Nanobody mutations against a Micromonospora HEAT repeat protein

The binder covers a mostly helical surface of a HEAT repeat domain-containing protein from Micromonospora, where small hydrophobic patches lie among charged side chains. The binder is a 125-residue nanobody, numbered sequentially rather than by an antibody scheme. All structures and binding outcomes here are computed, not measured.

Target sequence: MRRHDPQAKEDGFHLLLPHAADHIDELIAEFAHERHDHGLRCWLLELIGEARSPQALPVLTEQLHSGDESLRSGAAKGLEQLDIKQARQELWKARASGLID

Starting binder: QVQLVESGGGSVQAGGSLRLSCAASGYTYLFADLGWFRQAPGKEREGVAALDSYDGTTYYADSVKGRFTVSLDNAKNTVYLQMNSLKPEDTALYYCAATVAGAPLSINEDDFFYWGQGTQVTVSA

Modelled complex:
Amino acid sequence: MRRHDPQAKEDGFHLLLPHAADHIDELIAEFAHERHDHGLRCWLLELIGEARSPQALPVLTEQLHSGDESLRSGAAKGLEQLDIKQARQELWKARASGLID
Amino acid sequence: QVQLVESGGGSVQAGGSLRLSCAASGYTYLFADLGWFRQAPGKEREGVAALDSYDGTTYYADSVKGRFTVSLDNAKNTVYLQMNSLKPEDTALYYCAATVAGAPLSINEDDFFYWGQGTQVTVSA
Repeated sequence: MRRHDPQAKEDGFHLLLPHAADHIDELIAEFAHERHDHGLRCWLLELIGEARSPQALPVLTEQLHSGDESLRSGAAKGLEQLDIKQARQELWKARASGLID
Repeated sequence: QVQLVESGGGSVQAGGSLRLSCAASGYTYLFADLGWFRQAPGKEREGVAALDSYDGTTYYADSVKGRFTVSLDNAKNTVYLQMNSLKPEDTALYYCAATVAGAPLSINEDDFFYWGQGTQVTVSA
């Protein structure tokens, strides 16, 4: 999955997608450590959101404020999927300030 | 809820040493980046030191290189700043800052999302 082969990364994403919650700790650690591969960061953040884990709230909240539109969009989707009070509050604030639509 | 709490500030004579601590809570994973910033009265906040918690890479402002050392206790989610050979110009309010999943390591405050309330360091001539 860490190779610069887009098809290999897409194949790895689809294998993990239905199991994201089982791997939440690893996904958070991998995302935190990956600083350079933008496509991989976006896919990891999407998997983190698919896990629907309250443990991801800090990662999703931080990435909601990213300068990168793809990471902001992925974070917003993840917060919507999590759908707990704190996630809804963060989404409301971000929409009110124009950070996301 | 992520919280960062600094401690270890105080008053010291020039040439002395202090060790600052920053305890992180409300997050069960390693933060990606941890850093120290400072703000002297009437000045803008500036980066002092930063650390990549996964590979241990560090960054220091030129004004503190060789005198300050940043370190991390992973087991306690606690970052330290050892400050040696202190000078009056080191007098400032010192802040701990963190990112949970960050950009490349820097000491730019715009790259840090979580912040502590600060601990005062005063160095007398």

Each mutant is compared with the parent, the best design so far, and its mutations are dropped unless it becomes the new parent.

1. Binder Y27, in CDR1, rests against target P58 and V59. How does Y27F affect affinity? Predicted affinity falls sharply, and no reliable pose emerges. Only a hydroxyl is removed, and the parent's contacts do not explain why it matters.

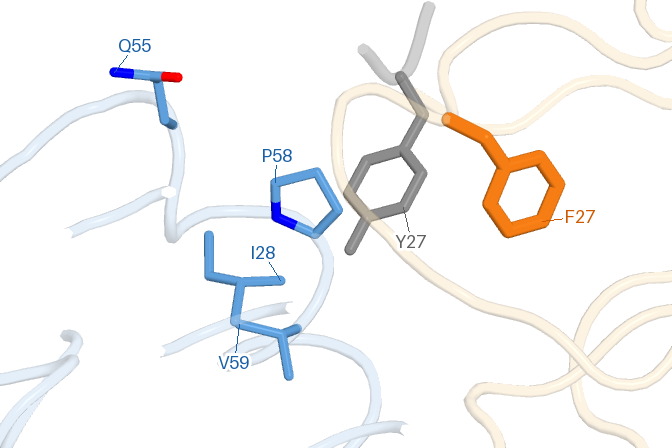
Y27F near target I28, Q55, P58 and V59, with the old side chain gray, the new one orange and target residues blue. Only one of the repeated predictions is pictured each time, with dashes for its possible hydrogen bonds; the discussion ignores those that don't recur across predictions.

2. Besides Y27 on target P58 and V59, binder Y29 hydrogen-bonds to target D25 and Q55 and packs against them and I28. In CDR3, the A103 backbone bonds to target R35. Are Y27F, Y29D and A103K together positive, negative or null? Strongly negative, by prediction, with no dependable pose. Both new charges could meet like charges, but Y27F alone is already as damaging.

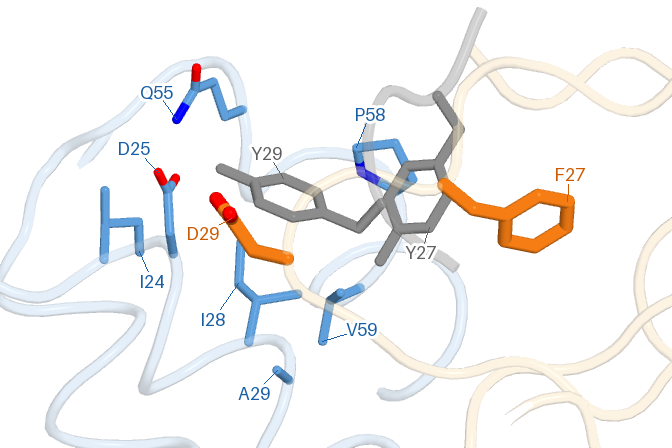
Y29D and Y27F, overlaid on the parent's pose, near target D25, I28, Q55 and P58.

3. Binder Y29 lies against target D25, I28 and Q55, and D52 in CDR2 forms a salt bridge with target R35. Binder A101 touches target F31 and A32, its backbone bonding to E62 and Q63. Is combining Y29H, D52N and A101F favourable? It is predicted to be very unfavourable, leaving the pose uncertain. Lost charge or crowding at 101 could contribute.

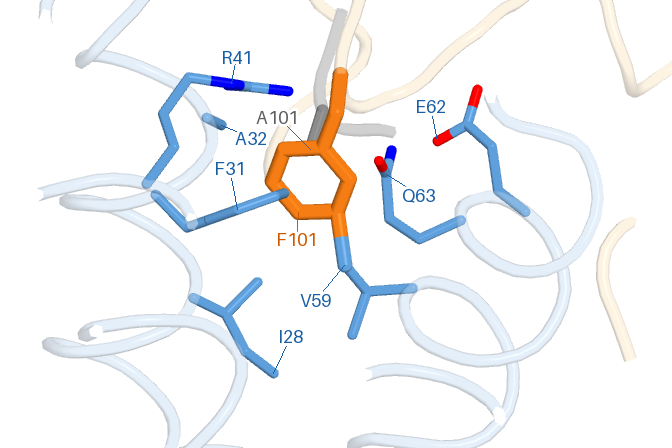
A101F near target F31, A32, E62 and Q63.

4. Binder S53, in CDR2, makes no stable contact with the target. Does S53T do anything to binding? Not really; it is predicted to be neutral, and the parent stays. Threonine also makes no lasting contact, though binder Y54 loses its packing on target A32.

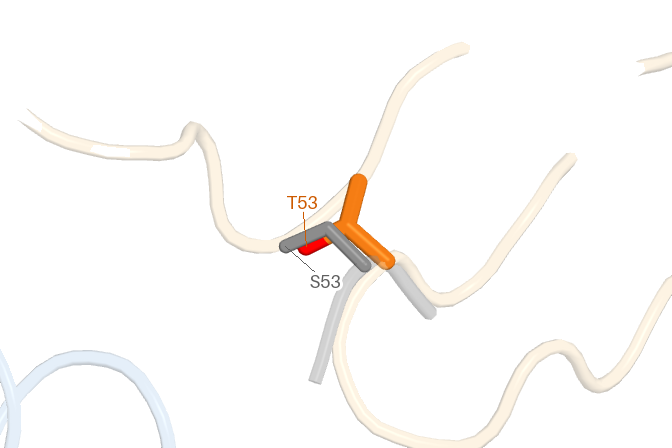
S53T, with no target residue close enough to draw.

5. Binder Y27 packs against target P58 and V59. What is the effect of Y27D? Computed affinity drops steeply, with no trustworthy pose. Aspartate suits a hydrophobic patch poorly, but since phenylalanine also fares badly, the position may need tyrosine specifically.

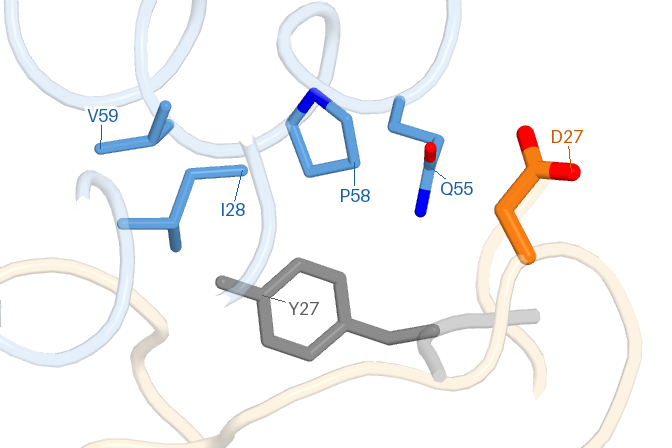
Y27D near target I28, Q55, P58 and V59.

6. Binder Y54 lies on target A32 and H33, binder D55 has no steady partner, and binder T99 grazes target E62. How do Y54R, D55S and T99S rate together? Positive, by prediction, and this mutant becomes the parent. R54 keeps the H33 packing, S55 stays free, and S99 hydrogen-bonds to E62. That bond may help, as may a more positive CDR2 near target E30, but no mutation is isolated.

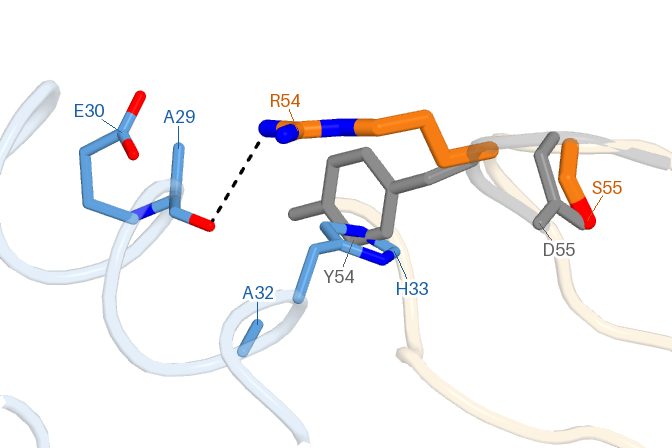
Y54R and D55S near target A29, E30, A32 and H33.

7. Binder S99 now hydrogen-bonds to target E62. Is S99G favourable or unfavourable? Highly unfavourable in the model, which finds no convincing pose. Glycine removes the bonding hydroxyl and may also loosen CDR3.

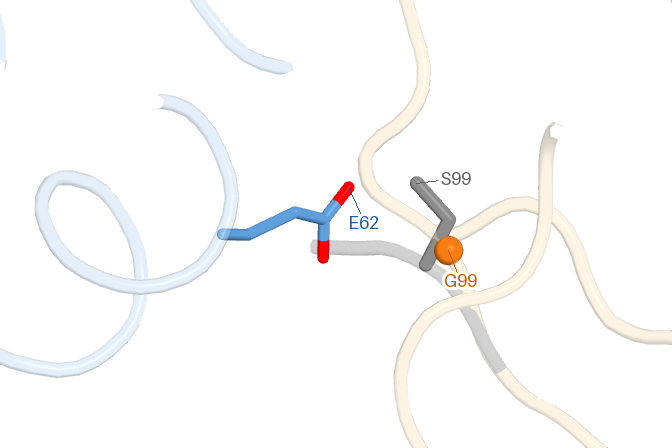
S99G, overlaid on the parent's pose, beside target E62.

8. Binder R54 packs on target H33, binder G102 brushes target A32, R35 and R41, and binder F113 lies against target T61, E62 and H65. Do R54L, G102K and F113W change binding? Yes, they are predicted to weaken it greatly, and the pose is unresolved. Lysine near two arginines is one suspect, and the larger ring at 113 another.

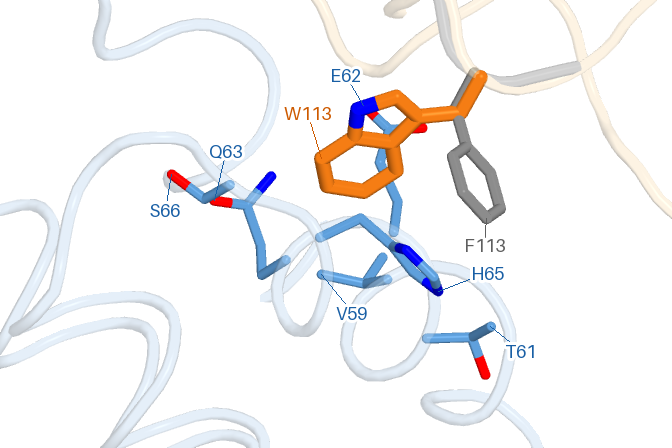
F113W, overlaid on the parent's pose, near target T61, E62 and H65.

9. Binder T28 and L30 have no steady target partners, and binder S53 just reaches target H33. How do T28V, L30S and S53T affect affinity? Predicted affinity increases, making this the parent. V28 packs on target Q55, while S30 and T53 remain peripheral. Binder V100 gains packing on target P58, and A101 packs on target E62 and bonds through its backbone to R41. S53T was neutral earlier, so the CDR1 changes may be what helps seat CDR3.

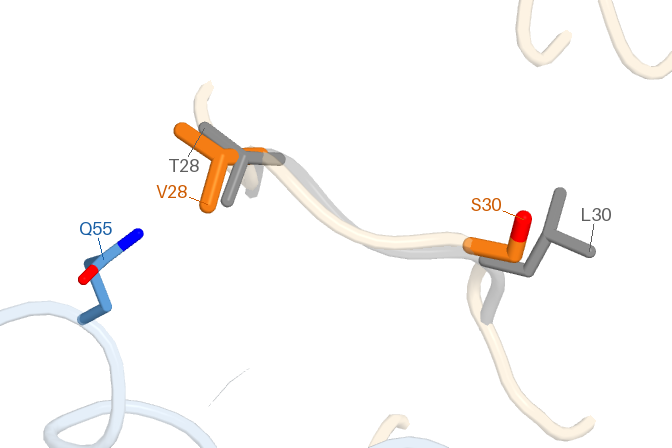
T28V and L30S near target Q55.

10. Binder D52 pairs with target R35, binder T53 skims target H33, and binder Y114 hydrogen-bonds to the backbone of target P58. Are D52N, T53I and Y114F positive, negative or null? Heavily negative, the prediction suggests, with no credible pose. The charge at 52 and the hydroxyl at 114 disappear together, so their effects cannot be separated.

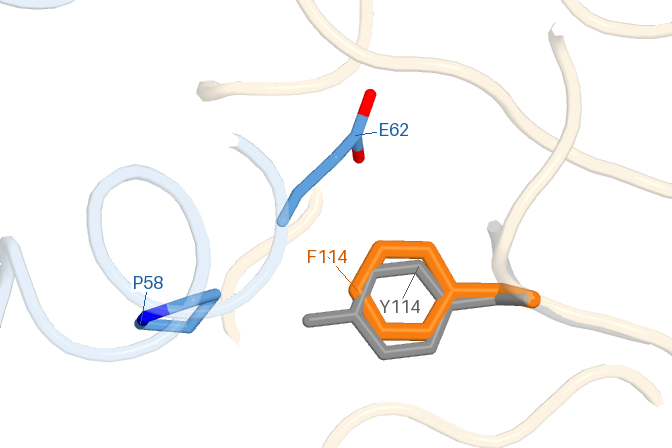
Y114F, overlaid on the parent's pose, near target P58 and E62.

11. Binder A103 bonds to target R35 through its backbone. Is A103G favourable? It is predicted to be, and the mutant becomes the parent. The backbone bond survives, and binder D52 gains packing on R35 and a hydrogen bond to target H33. Hydrogen bonds from binder Y29, G102 and Y114 to target Q55, R41 and P58, respectively, are lost. Glycine may let the loop settle better around R35.

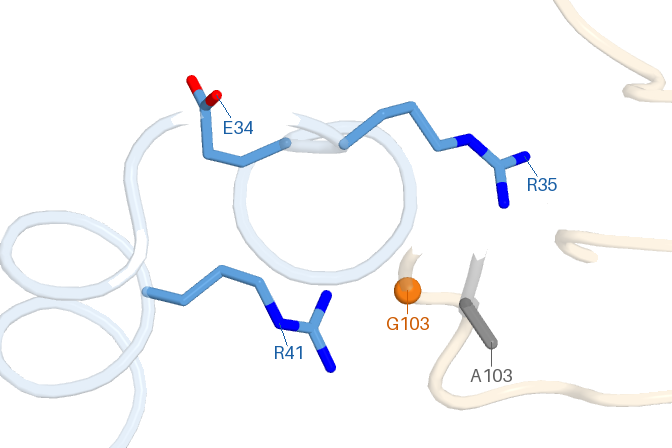
A103G near target E34, R35 and R41.

12. Binder Y27 touches target P58, binder D52 holds target H33 and R35, and binder D111 grazes target E62. Do Y27F, D52L and D111P alter binding? Yes, modelled binding is much weaker. F27 and P111 keep the old contacts, but L52 loses its partners. Binder Y29 leaves target D25 and I28, while binder F31 moves onto target D25 and A29. Both the missing salt bridge and Y27F are plausible causes.

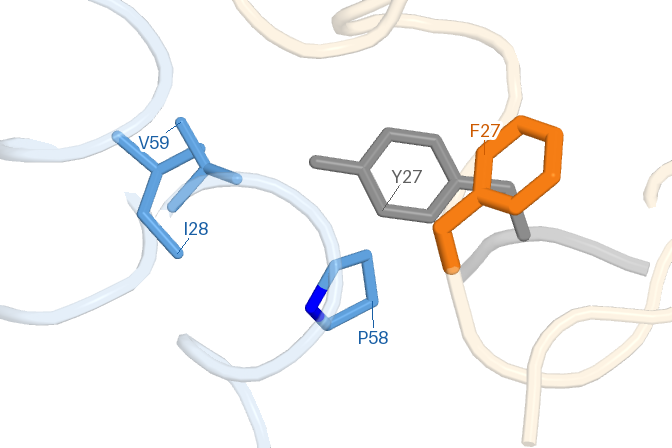
Y27F near target I28, P58 and V59.

13. Binder A101 packs against target E62 and Q63, with backbone bonds to R41 and E62. What does A101H do to affinity? It lowers predicted affinity greatly. Histidine retains only the backbone bond to E62, and binder D52 lets go of target H33. The space seems too tight for a ring.

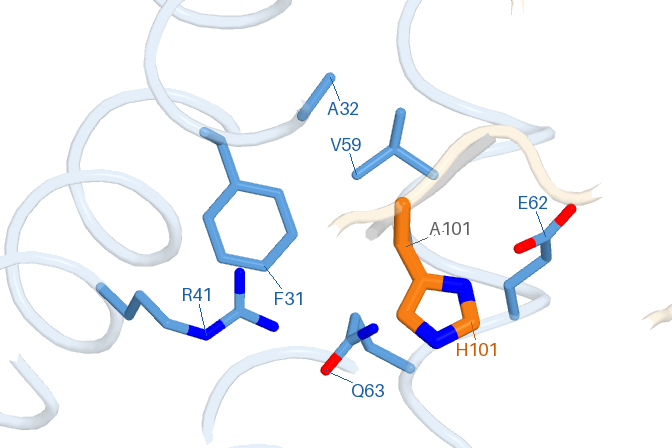
A101H near target F31, R41, E62 and Q63.

14. Binder Y29 bonds to target D25, binder S99 bonds to target E62, and binder G102 lightly touches target A32, R35, R41, E62 and Q63. How do Y29F, S99G and G102A rate? Strongly negative, by prediction, without a reliable pose. Both bonding hydroxyls go, but S99G alone was very damaging earlier, so little follows about the other mutations.

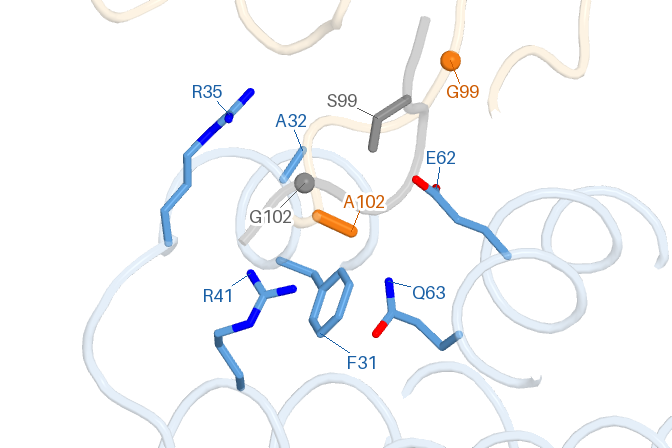
G102A and S99G, overlaid on the parent's pose, near target A32, R35, R41 and E62.

15. Binder D52 holds target H33 and R35. Binder R54 packs on H33 and now forms a salt bridge with target E30, while binder S99 bonds to target E62. Are D52N, R54G and S99T favourable together? They are predicted to be very unfavourable. N52 only brushes R35, G54 has no stable partner, and T99 merely grazes E62. Losing these polar anchors probably explains the drop.

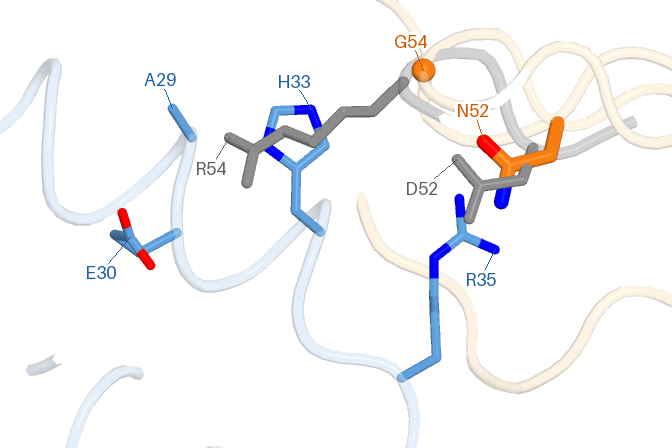
D52N and R54G near target E30, H33 and R35.

16. Binder Y29 sits on target D25, I28 and Q55, binder G56 has no steady partner, and binder G102 lies loosely near target A32, R35 and R41. Do Y29G, G56R and G102A affect binding? Yes, it is expected to weaken severely. G29 and R56 make no lasting contact. A102 packs on R35 and makes backbone bonds to target A32 and R41, but binder A32, D52 and R54 each lose a polar contact. The gains apparently cannot offset these losses and the missing tyrosine.

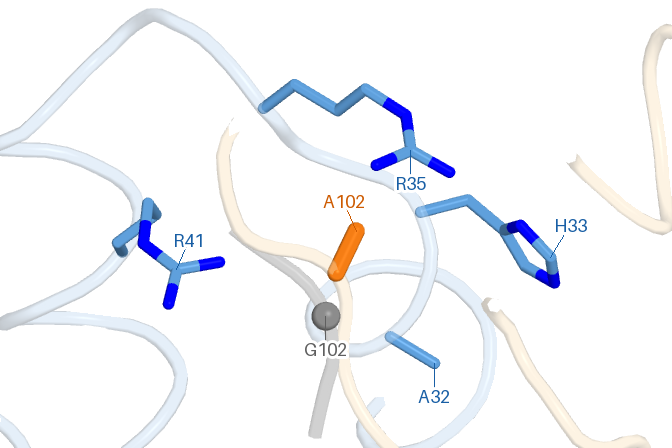
G102A near target A32, H33, R35 and R41.

17. Binder A32, in CDR1, packs on target A32. Its backbone and that of binder G103 bond to target R35, which binder G102 brushes. How do A32T, G102P and G103R affect affinity? Predicted affinity decreases greatly. T32 bonds to the target A32 backbone, P102 packs on target F31, A32, E34 and R35, and R103 adds a salt bridge to target E62. However, binder D52 and R54 lose their bonds to target H33 and E30, suggesting that a bulkier CDR3 displaces CDR2.

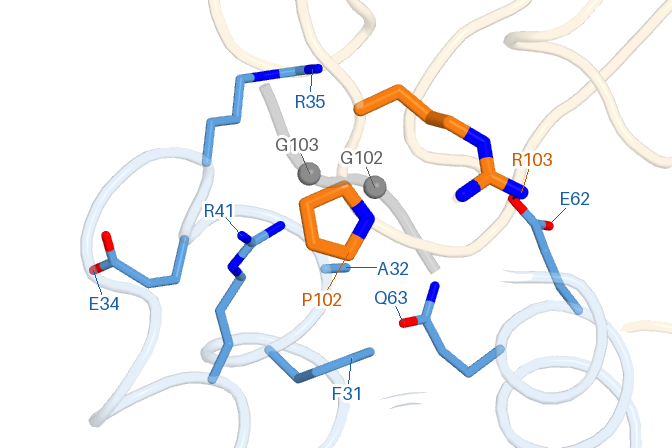
G102P and G103R near target F31, A32, E34, R35 and E62.

18. Binder D52 engages target H33 and R35, while binder G102 skims R35 and G103 bonds to it. Are D52E, G102K and G103F positive, negative or null? Very negative, according to the prediction. E52 keeps the salt bridge but not the H33 bond, the K102 backbone bonds to R35, and F103 packs on target R35 and H36. The pose shifts and binder A32 loses its R35 bond, perhaps because of the added bulk.

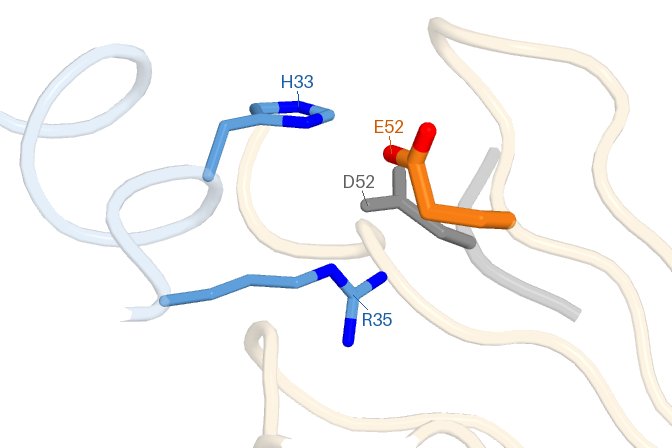
D52E near target H33 and R35.

19. Binder A101 nestles against target E62 and Q63, its backbone bonding to R41 and E62. Is A101P favourable or unfavourable? It is predicted to be highly unfavourable, with no dependable pose. Proline lacks a backbone NH to donate and, like histidine, may not fit.

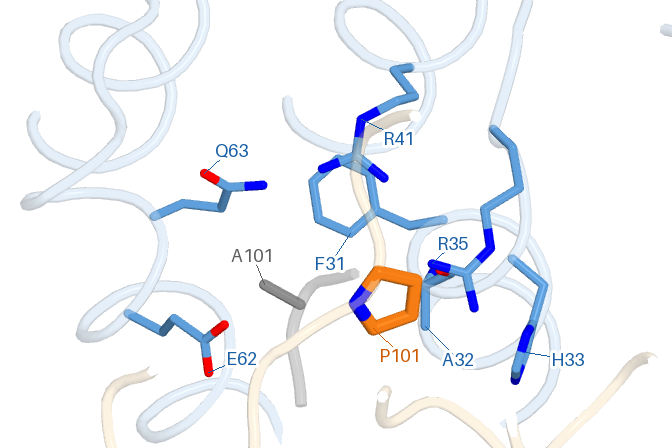
A101P, overlaid on the parent's pose, near target F31, R41, E62 and Q63.

The best design is mutant 11, carrying T28V, L30S, S53T, Y54R, D55S, T99S and A103G. Its modelled interface is confident, and it is predicted to bind far better than the starting nanobody.

Final binder: QVQLVESGGGSVQAGGSLRLSCAASGYVYSFADLGWFRQAPGKEREGVAALDTRSGTTYYADSVKGRFTVSLDNAKNTVYLQMNSLKPEDTALYYCAASVAGGPLSINEDDFFYWGQGTQVTVSA

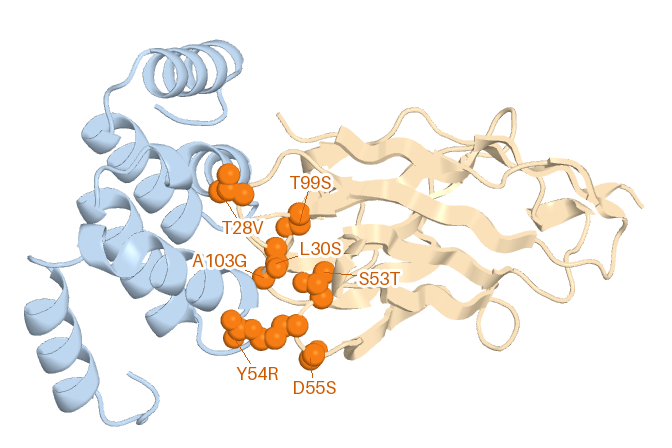
The final complex, with the target pale blue, the binder pale orange and side chains that differ from the start as orange spheres.

The predictions favour a binder that surrounds target R35 with aspartates at 33 and 52 and backbone bonds from 32 and 103, while arginine at 54 reaches target E30 and H33. Target E62 is best met by serine at 99 and the backbones of V100 and A101. Tyrosine at 27 covers target P58, tyrosine at 29 covers target D25, I28 and Q55, and F113 lies on target T61, E62 and H65. Binder D33 and V100 are never varied, and 29, 52, 54, 102 and 113 change only alongside other positions, so their preferences are less certain.

The predictions also favour a small CDR3 tip, with alanine at 101 and glycines at 102 and 103. They argue against replacing Y27, removing the hydroxyl at 99, neutralising D52 or crowding that tip, even when a larger side chain makes new contacts.